# Nanobody recognition of a Tc1-like transposase protein

The target was the Tc1-like transposase DDE domain-containing protein from Cystobacterineae.

Target sequence: MLLVMDSTVLRWFPPLRAVWAPVGEQALVKITGENAKRTLWGAINPRTGRRVVMATRRGRQEDFMAFLRALRAAYPGRPLLLVLDRASCHTAQKSQRLAARLGIHLVLLPKQRSELNCMDHLWRPLKQHVSANRQYPTVEQHVDAAIQWVLGLSPQDALRKAGCLAEGFWLRDLLEKFWRLT

Starting nanobody, numbered sequentially along the chain: QVQLQESGGGLVQAGGSLRLSCAASGRTLSIGGMGWFRQAPGKEREFVAAINWIDDYIKYVDSVKGRFTISRDNSKNTVYLEMNSLKPEDTAVYYCGARSFQRSYTLTEKNVAYWGQGTQVTVSS

Co-folded model of the target and the binder:
């Protein structure tokens, strides 16, 4: 089964009255590591449009490895081919060993070719629809809204927004030749 | 399919302590978070505490902060609620709930995929 994954950062922008204070006064809310941001992990099946998403406090190697386990849980008993960008956490020996143990084959995209990552194409419309011009009481509510948006897309809308239906989609020939074997 | 089994409820005097347990069985790899809700007589079920199964992020309702502690034992697929300095207003049926990792980041009543049967906690004055 072919999957394409990426991650993005979702930030918390508290209301101005909560963080603004006159000189000599303390703001009502401080931005901390716990409330400032979350990492949203996502994988799309470019044939079916199915998505798997998971959020974490950070984007470290341990969090990537947790996402590999989440993919295995979402697709039990199936060999997985996972297309992703180059990153140190993706190439690390611990990550490679875990992927092998889980039956997940990692395929690293060429450097500086992020346009090939169809999962990455969902982040701009996600941020436009969920994040832009919106205030959330917490970063967790922002992340929950983002998760619901990604999962709420129809398969066709997800594929279209990800660019998987485009004539020049680079995985098209692979998807057309092997869809009958699965 | 995930089954949740609560234990540890009972009757205690005000100021006392109880420890609730919730053991998960079945397809537990799908669990993204677990936590506790409670329902007092004549009231709606309310959130108490949750732990994110992926990154160990913990959240409490304000009324229990400093008195209740949520924790987990990954080797046993079990979540605990240590309840200290119990008050009569803590009297309720306590429910364990679990959510899928891919449906949400927070635990809310709407996104609970699996519920336990509930365990009674009664705090006498």
């Amino acid at each position: 089964m072919l999957l394409v994954m990426d991650s993005t950062v979702l930030r918390w922008f508290p209301p101005l009255r909560a963080v603004w204070a006159p000189v000599g006064e303390q703001a009502l809310v401080k931005i901390t590591g716990e409330n400032a941001k979350r990492t949203l992990w996502g994988a799309i099946n470019p044939r079916t449009g199915r998505r798997v998403v998971m959020a974490t406090r950070r984007g470290r190697q341990e969090d990537f490895m947790a996402f590999l386990r989440a993919l295995r849980a979402a697709y039990p008993g199936r060999p997985l081919l996972l297309v992703l960008d180059r990153a140190s956490c993706h190439t690390a020996q611990k990550s490679q060993r875990l992927a092998a143990r889980l039956g997940i084959h990692l395929v690293l995209l060429p450097k500086q070719r992020s346009e090939l990552n169809c999962m990455d194409h969902l982040w701009r419309p996600l941020k436009q629809h969920v994040s832009a011009n919106r205030q959330y009481p917490t970063v967790e509510q922002h992340v929950d809204a983002a998760i619901q948006w990604v999962l709420g897309l129809s398969p066709q809308d997800a594929l279209r927004k990800a660019g998987c239906l485009a004539e020049g989609f680079w995985l098209r020939d692979l998807l057309e030749k092997f869809w009958r074997l699965t | 399919q995930v089954q949740l089994q609560e234990s540890g409820g009972g009757l205690v005097q005000a100021g006392g302590s109880l420890r609730l347990s919730c053991a998960a069985s079945g397809r537990t790899l799908s669990i993204g978070g677990m936590g506790w809700f409670r329902q007092a007589p004549g009231k709606e079920r309310e959130f108490v505490a949750a732990i994110n199964w992926i990154d160990d992020y913990i959240k409490y309702v304000d009324s229990v902060k400093g008195r209740f502690t949520i924790s987990r034992d990954n080797s046993k697929n079990t979540v605990y609620l240590e309840m200290n300095s119990l008050k009569p207003e803590d009297t309720a049926v306590y429910y364990c709930g679990a959510r899928s990792f891919q449906r949400s980041y927070t635990l809310t009543e709407k996104n609970v995929a699996y519920w336990g049967q509930g365990t009674q906690v009664t705090v006498s004055s």

All structures and outcomes were computed, not measured, with each effect judged by comparing predicted interfaces.

## Step 1: Tyr57Asn

Binder Tyr57, in CDR2, lay against target Arg57 and Glu140 and hydrogen-bonded to the glutamate. Its replacement by asparagine was predicted to be tolerated, without gain, and the starting design remained the running best.

Asn57 lost Glu140 but kept its contact with target Arg57 and added a hydrogen bond to it, while binder Phe101 reached target Val52. These additions may have offset the loss of the ring.

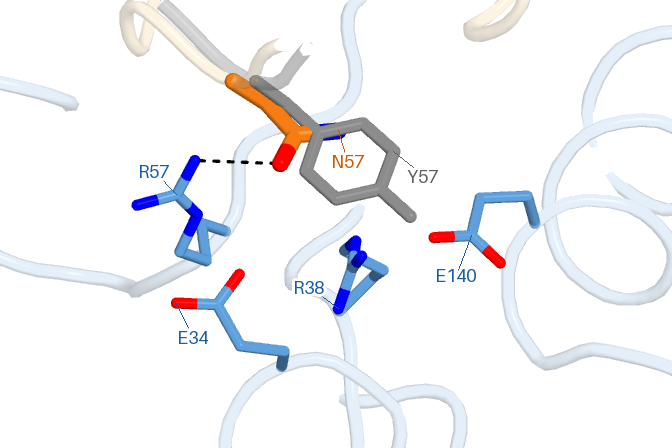
Tyr57Asn beside target Glu34, Arg38, Arg57 and Glu140, with the old side chain in gray, the new one in orange and target residues in blue. The close-ups each come from a single predicted structure, whose polar contacts are dashed; some don't hold up in repeat predictions, and the text doesn't count them.

## Step 2: Leu29Asp + Thr106Ser

Leu29, in CDR1, only grazed target Ala73. Thr106, in CDR3, rested on Glu140 and Asp144 of a target helix, hydrogen-bonding to Asp144 through both backbone and side chain. The pair was predicted to be advantageous and became the running best.

Ser106 kept the hydrogen bonds while giving up the packing, Asp29 remained peripheral, and binder Tyr57 gained contact with target Glu34. The hydroxyl at 106 probably mattered more to this acidic patch than the methyl group did, although the gain could not be assigned to either substitution.

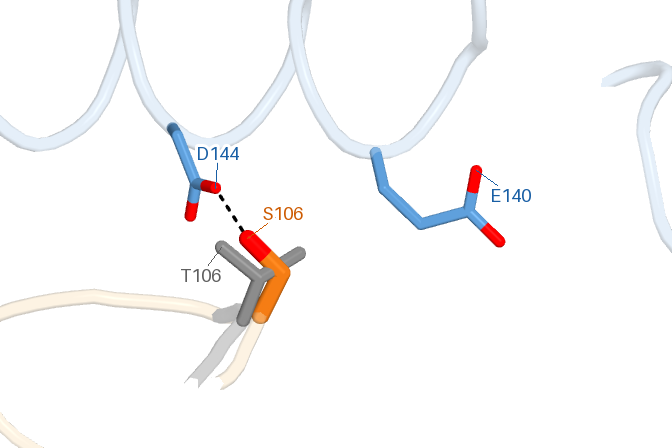
Thr106Ser with target Glu140 and Asp144.

## Step 3: Asp55Gln + Tyr57Glu

Asp55, in CDR2, held the target loop residue Arg57 through packing and hydrogen bonds, including a bond to its backbone. Binder Tyr57 touched target Glu34 and bonded to Glu140. The calculation strongly disfavored the pair, and it was dropped.

The nanobody shifted, bringing Gln55 to target Ala66 and leaving Glu57 without a lasting partner. Binder Ile54 also parted from target Met54. A carboxylate near two target glutamates may have been repelled, and the longer glutamine may have fitted the loop poorly.

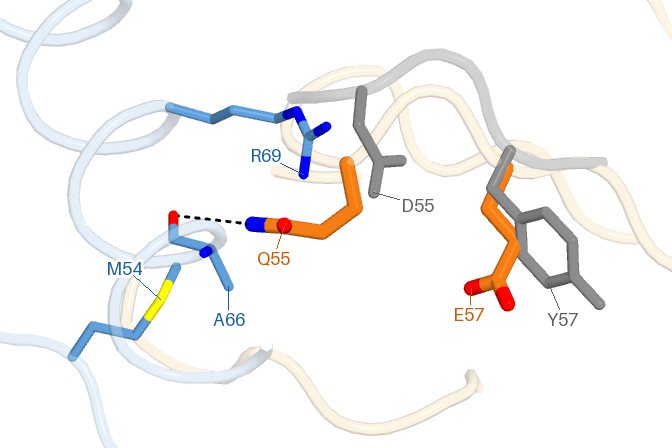
Asp55Gln + Tyr57Glu with target Met54, Ala66 and Arg69, the old binder superimposed on the new pose.

## Step 4: Arg27Ser + Ile54Val

Arg27, in CDR1, made no persistent contact, whereas Ile54, in CDR2, leaned on Met54 in a target strand. The predicted effect was neutral, so the running best stood.

Ser27 likewise found no partner, and Val54 touched target Met54 and Thr56. The backbone hydrogen bond from binder Arg103 to target Gln148 disappeared. A smaller branched hydrophobe appeared sufficient to cover the methionine.

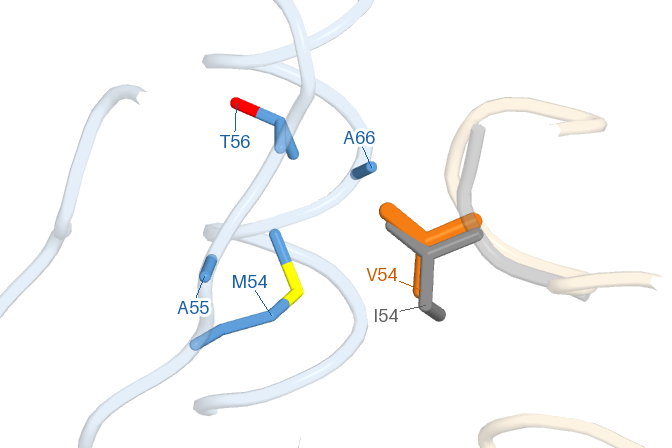
Ile54Val with target Met54, Ala55, Thr56 and Ala66.

## Step 5: Gln102Asn

Gln102, in CDR3, made only glancing contact with target Val53, Ala74, Ile147 and Leu151. The asparagine variant was predicted to bind better and was carried forward.

Asn102 settled against target Val52 and Leu151 and hydrogen-bonded to the backbone of Val53, while binder Phe101 gained contact with target Met54. Shortening the side chain by one methylene probably placed the same amide at a better distance from the target strand.

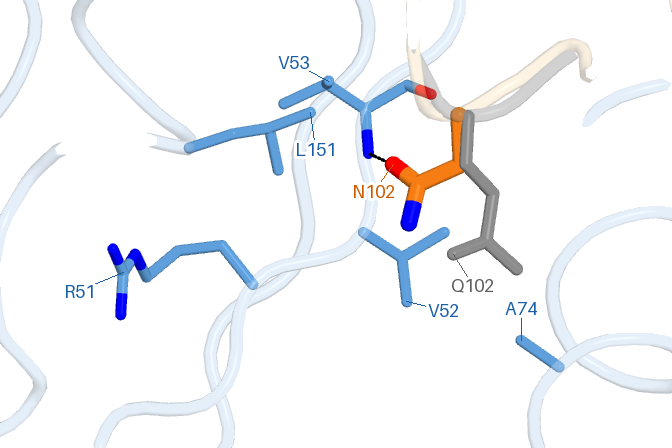
Gln102Asn with target Arg51, Val52, Val53, Ala74 and Leu151.

## Step 6: Asn102Tyr + Tyr105Asp

Binder Asn102 engaged target Val52, Val53 and Leu151. Tyr105, also in CDR3, nestled among target Arg38, Ala55, Glu140 and Val143, hydrogen-bonding to Arg38 and, through its backbone, to Asp144. The result was a large predicted loss, and neither substitution was kept.

The variant could not be placed reliably on the target, so its contacts were unknown. Tyrosine may have been too bulky at 102, while aspartate at 105 removed a well-surrounded ring and would have brought negative charge toward an acidic helix.

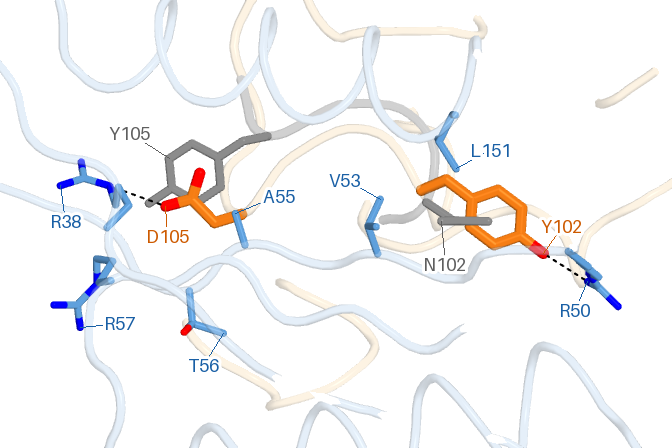
Asn102Tyr + Tyr105Asp with target Arg38, Arg50, Val53, Ala55, Thr56, Arg57 and Leu151.

## Step 7: Phe101Leu

Phe101, in CDR3, covered target Met54 and Ala70, a nonpolar patch spanning a strand and a helix. Leucine was predicted to be tolerated but did not displace the running best.

Leu101 touched the same residues, suggesting that the patch did not require an aromatic ring. Binder Asp29 lost target Ala73, and binder Asn102 lost its Val52 contact and Val53 hydrogen bond, all without evident cost.

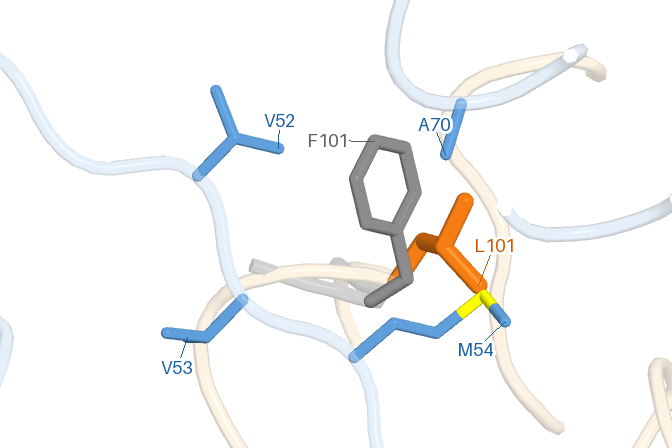
Phe101Leu with target Val52, Val53, Met54 and Ala70.

## Step 8: Asp29Trp + Arg103His

In the running best, Asp29 sat against target Ala73, and the backbone of CDR3 residue Arg103 hydrogen-bonded to target Gln148. This variant was predicted to bind worse and was set aside.

Despite its size, Trp29 still touched only Ala73. His103 lacked the Gln148 bond and merely brushed target Ile147 and Leu151, and binder Asn102 came away from Leu151. CDR3 may have been seated less well against the helix, although either substitution could have been responsible.

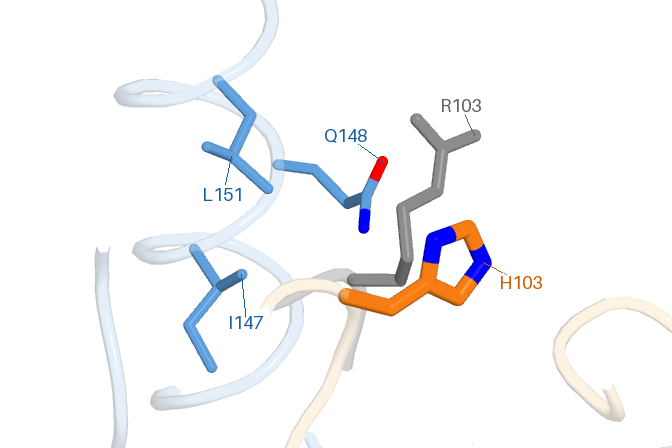
Arg103His with target Ile147, Gln148 and Leu151.

## Step 9: Tyr57Gln + Arg103Ser

Binder Tyr57 contacted target Glu34, Arg57 and Glu140, with a hydrogen bond to the last, and binder Arg103 made its backbone bond to target Gln148. Together the substitutions were predicted to destabilize the complex, and the running best was unchanged.

Gln57 retained only the contact with target Arg57. Ser103 lost the Gln148 bond and skimmed target Ile147 and Leu151, while binder Phe101 left target Met54. Losing the tyrosine's reach to the glutamates was a plausible cause, but this step alone could not separate the two substitutions.

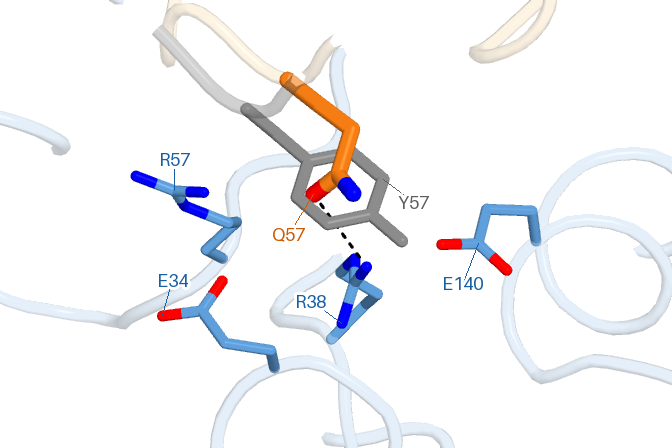
Tyr57Gln with target Glu34, Arg38, Arg57 and Glu140.

## Step 10: Tyr57Gln

Glutamine was next introduced alone, again replacing the tyrosine that spanned target Glu34, Arg57 and Glu140. It was predicted to be severely damaging and was discarded.

The nanobody moved, and Gln57 held no lasting contact. Binder Asp55 released target Arg57, while binder Ile54 met target Arg69 and binder Asn102 reached target Ala55 and Ile147. Tyr57 thus seemed to help fix the orientation of CDR2. Asparagine had compensated in step 1, perhaps through a hydrogen bond that the longer glutamine did not form. The milder loss in step 9 suggested that Ser103 had softened the damage there.

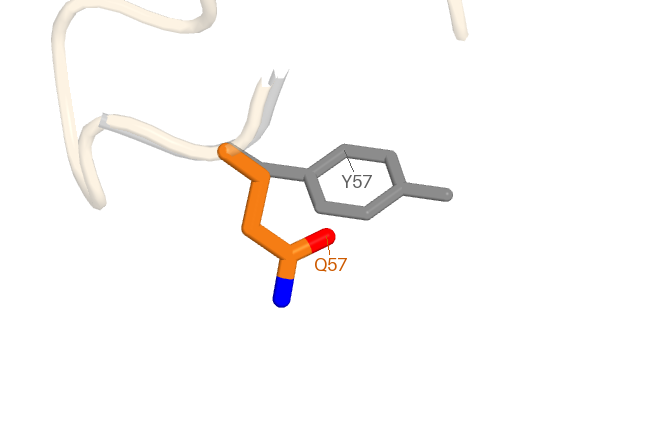
Tyr57Gln, with the old binder superimposed on the new pose and no target residue near enough to be drawn.

## Step 11: Ser104Ile

Ser104, in CDR3, lay at the fringe of target Asp144 and Ile147. With isoleucine in its place, the nanobody was predicted to bind far worse, so serine was retained.

Ile104 pressed against target Asp144 and Gln148, but binder Tyr105 lost its packing against target Arg38, and binder Phe101 lost target Met54. A bulky hydrophobe against polar helix residues probably disturbed its neighbors in the loop, so that added local contact came at a greater cost nearby.

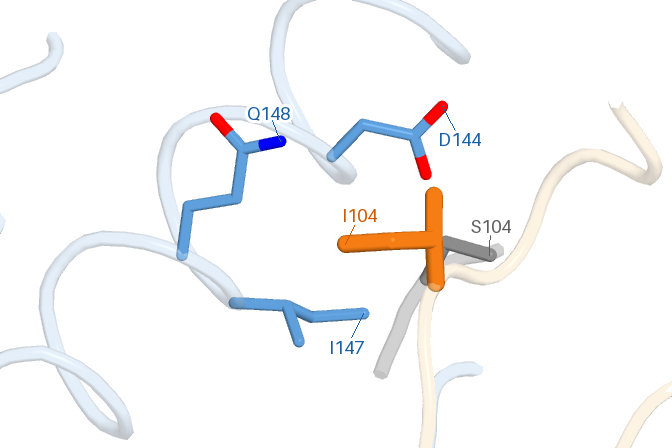
Ser104Ile with target Asp144, Ile147 and Gln148.

## Step 12: Phe101Ile

Binder Phe101 lay over target Met54 and Ala70. The calculation neither favored nor disfavored isoleucine, and phenylalanine stayed.

Ile101 kept only Met54, and binder Asn102 lost its contacts with target Val52, Val53 and Leu151. As with leucine, an aliphatic side chain seemed adequate. The contacts did not explain why these losses cost so little, which cautioned against crediting the gain in step 5 to any single interaction.

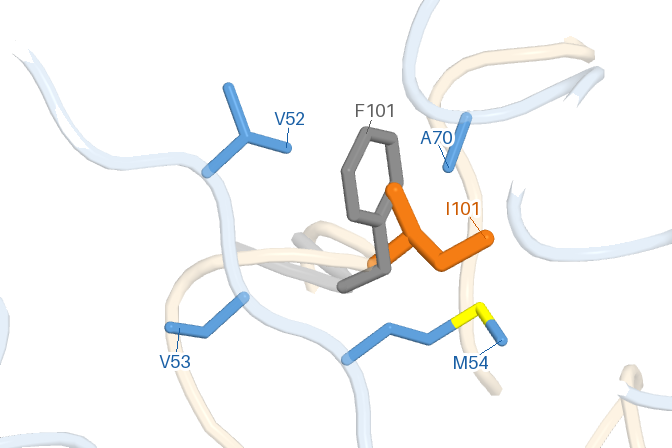
Phe101Ile with target Val52, Val53, Met54 and Ala70.

## Step 13: Asp55Leu + Ser104Asn

Binder Asp55 touched target Thr56 and Arg57 and hydrogen-bonded to the latter, while binder Ser104 lightly met target Asp144 and Ile147. The pair was predicted to destabilize the complex greatly and was not adopted.

No dependable binding arrangement emerged. Leucine could not reproduce the side-chain hydrogen bonding of aspartate, and asparagine may have crowded position 104 as isoleucine seemed to. Either or both could have accounted for the loss.

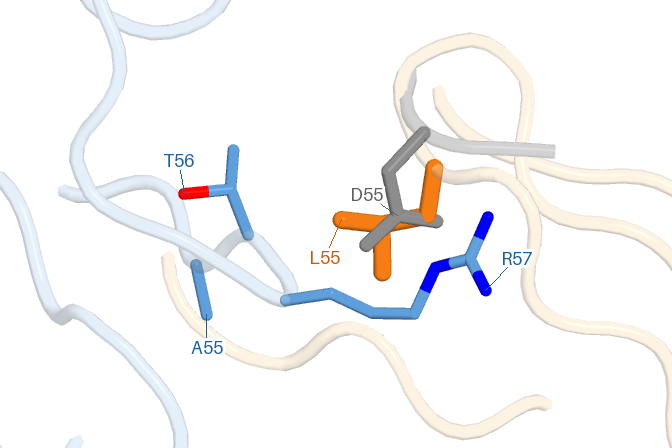
Asp55Leu with target Ala55, Thr56 and Arg57, the variant superimposed on the earlier design's pose.

## Step 14: Lys59Tyr + Tyr105His

Lys59, in CDR2, scarcely reached target Thr138 and Glu140. Binder Tyr105 filled the space among target Arg38, Ala55, Glu140 and Val143, with hydrogen bonds to Arg38 and Asp144. A large predicted loss followed, leaving the running best in place.

The position of the nanobody was again too uncertain for contacts to be read. Histidine may have been too short to fill the site and reach Arg38. The parallel with step 6 pointed to Tyr105, although it was not replaced alone in either step.

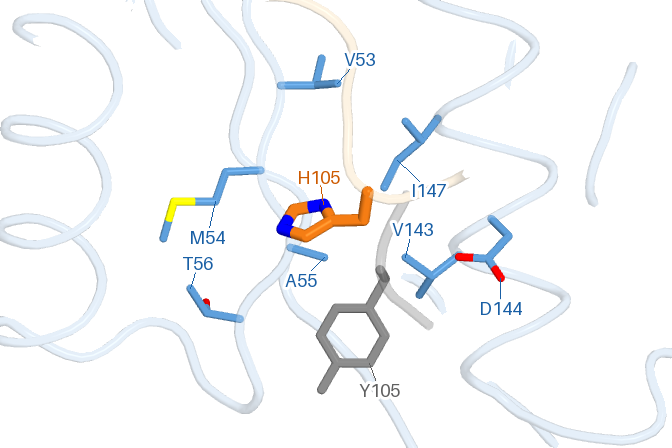
Tyr105His with target Val53, Met54, Ala55, Thr56, Val143, Asp144 and Ile147.

## Step 15: Ser30Thr + Arg103Ser

Ser30, in CDR1, had no regular partner on the target, and binder Arg103 bonded to target Gln148 through its backbone. The calculation favored the pair, which became the running best.

Thr30 stayed out of steady contact, and Ser103 preserved the Gln148 bond, which did not need the arginine side chain. Binder Arg27 and Asn102 gained hydrogen bonds to the backbones of target Ala73 and Arg51, respectively, and binder Phe101 gained target Ala74 while losing Met54. The benefit was probably indirect, arising from a resettling of CDR1 and CDR3, and could not be credited to either substitution alone.

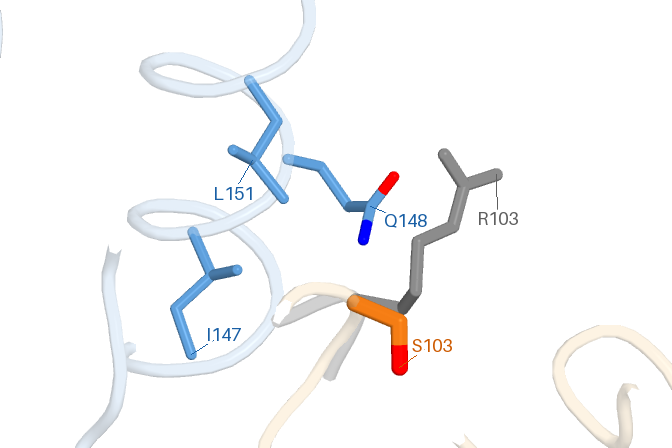
Arg103Ser with target Ile147, Gln148 and Leu151.

## The resulting design and the target's preferences

The best design overall came from step 15 and carried Leu29Asp + Ser30Thr + Gln102Asn + Arg103Ser + Thr106Ser. It was predicted to bind far better than the starting nanobody, and its interface was modelled with confidence.

Final sequence: QVQLQESGGGLVQAGGSLRLSCAASGRTDTIGGMGWFRQAPGKEREFVAAINWIDDYIKYVDSVKGRFTISRDNSKNTVYLEMNSLKPEDTAVYYCGARSFNSSYSLTEKNVAYWGQGTQVTVSS

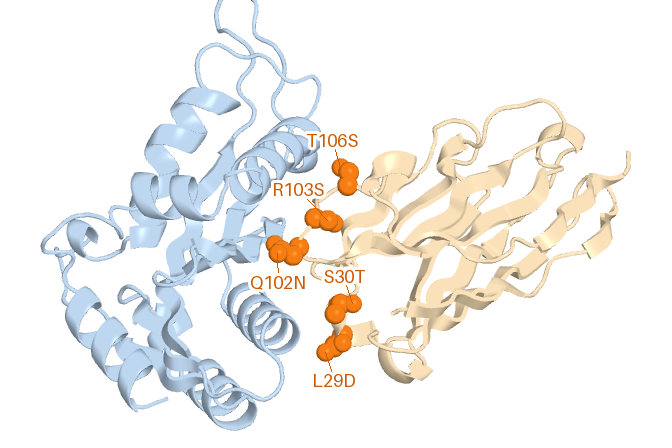
The whole final complex, with the target in pale blue, the binder in pale orange and side chains that differ from the start as orange spheres.

CDR3 carried much of the modelled interface. The predictions favored a hydrophobe at binder position 101, where phenylalanine ended up covering target Val52, Ala70, Ala73 and Ala74, and a short amide at 102 facing the backbone of the target strand. Along the helix bearing target Glu140, Asp144 and Gln148, they favored a binder with Tyr105 flanked by small polar residues, namely serines at 103, 104 and 106.

In CDR2, the predictions favored a branched hydrophobe at 54 against target Met54, aspartate at 55 bonding to the target loop at Arg57, and tyrosine at 57 reaching target Glu140, with asparagine a tolerated alternative. CDR1 made only peripheral contact, at target Ala73.

The clearest substitutions to avoid were glutamine at binder position 57 and bulky isoleucine at 104, each strongly disfavored on its own. Every variant that replaced binder Asp55 or Tyr105 was also predicted to bind far worse, although each carried a second substitution.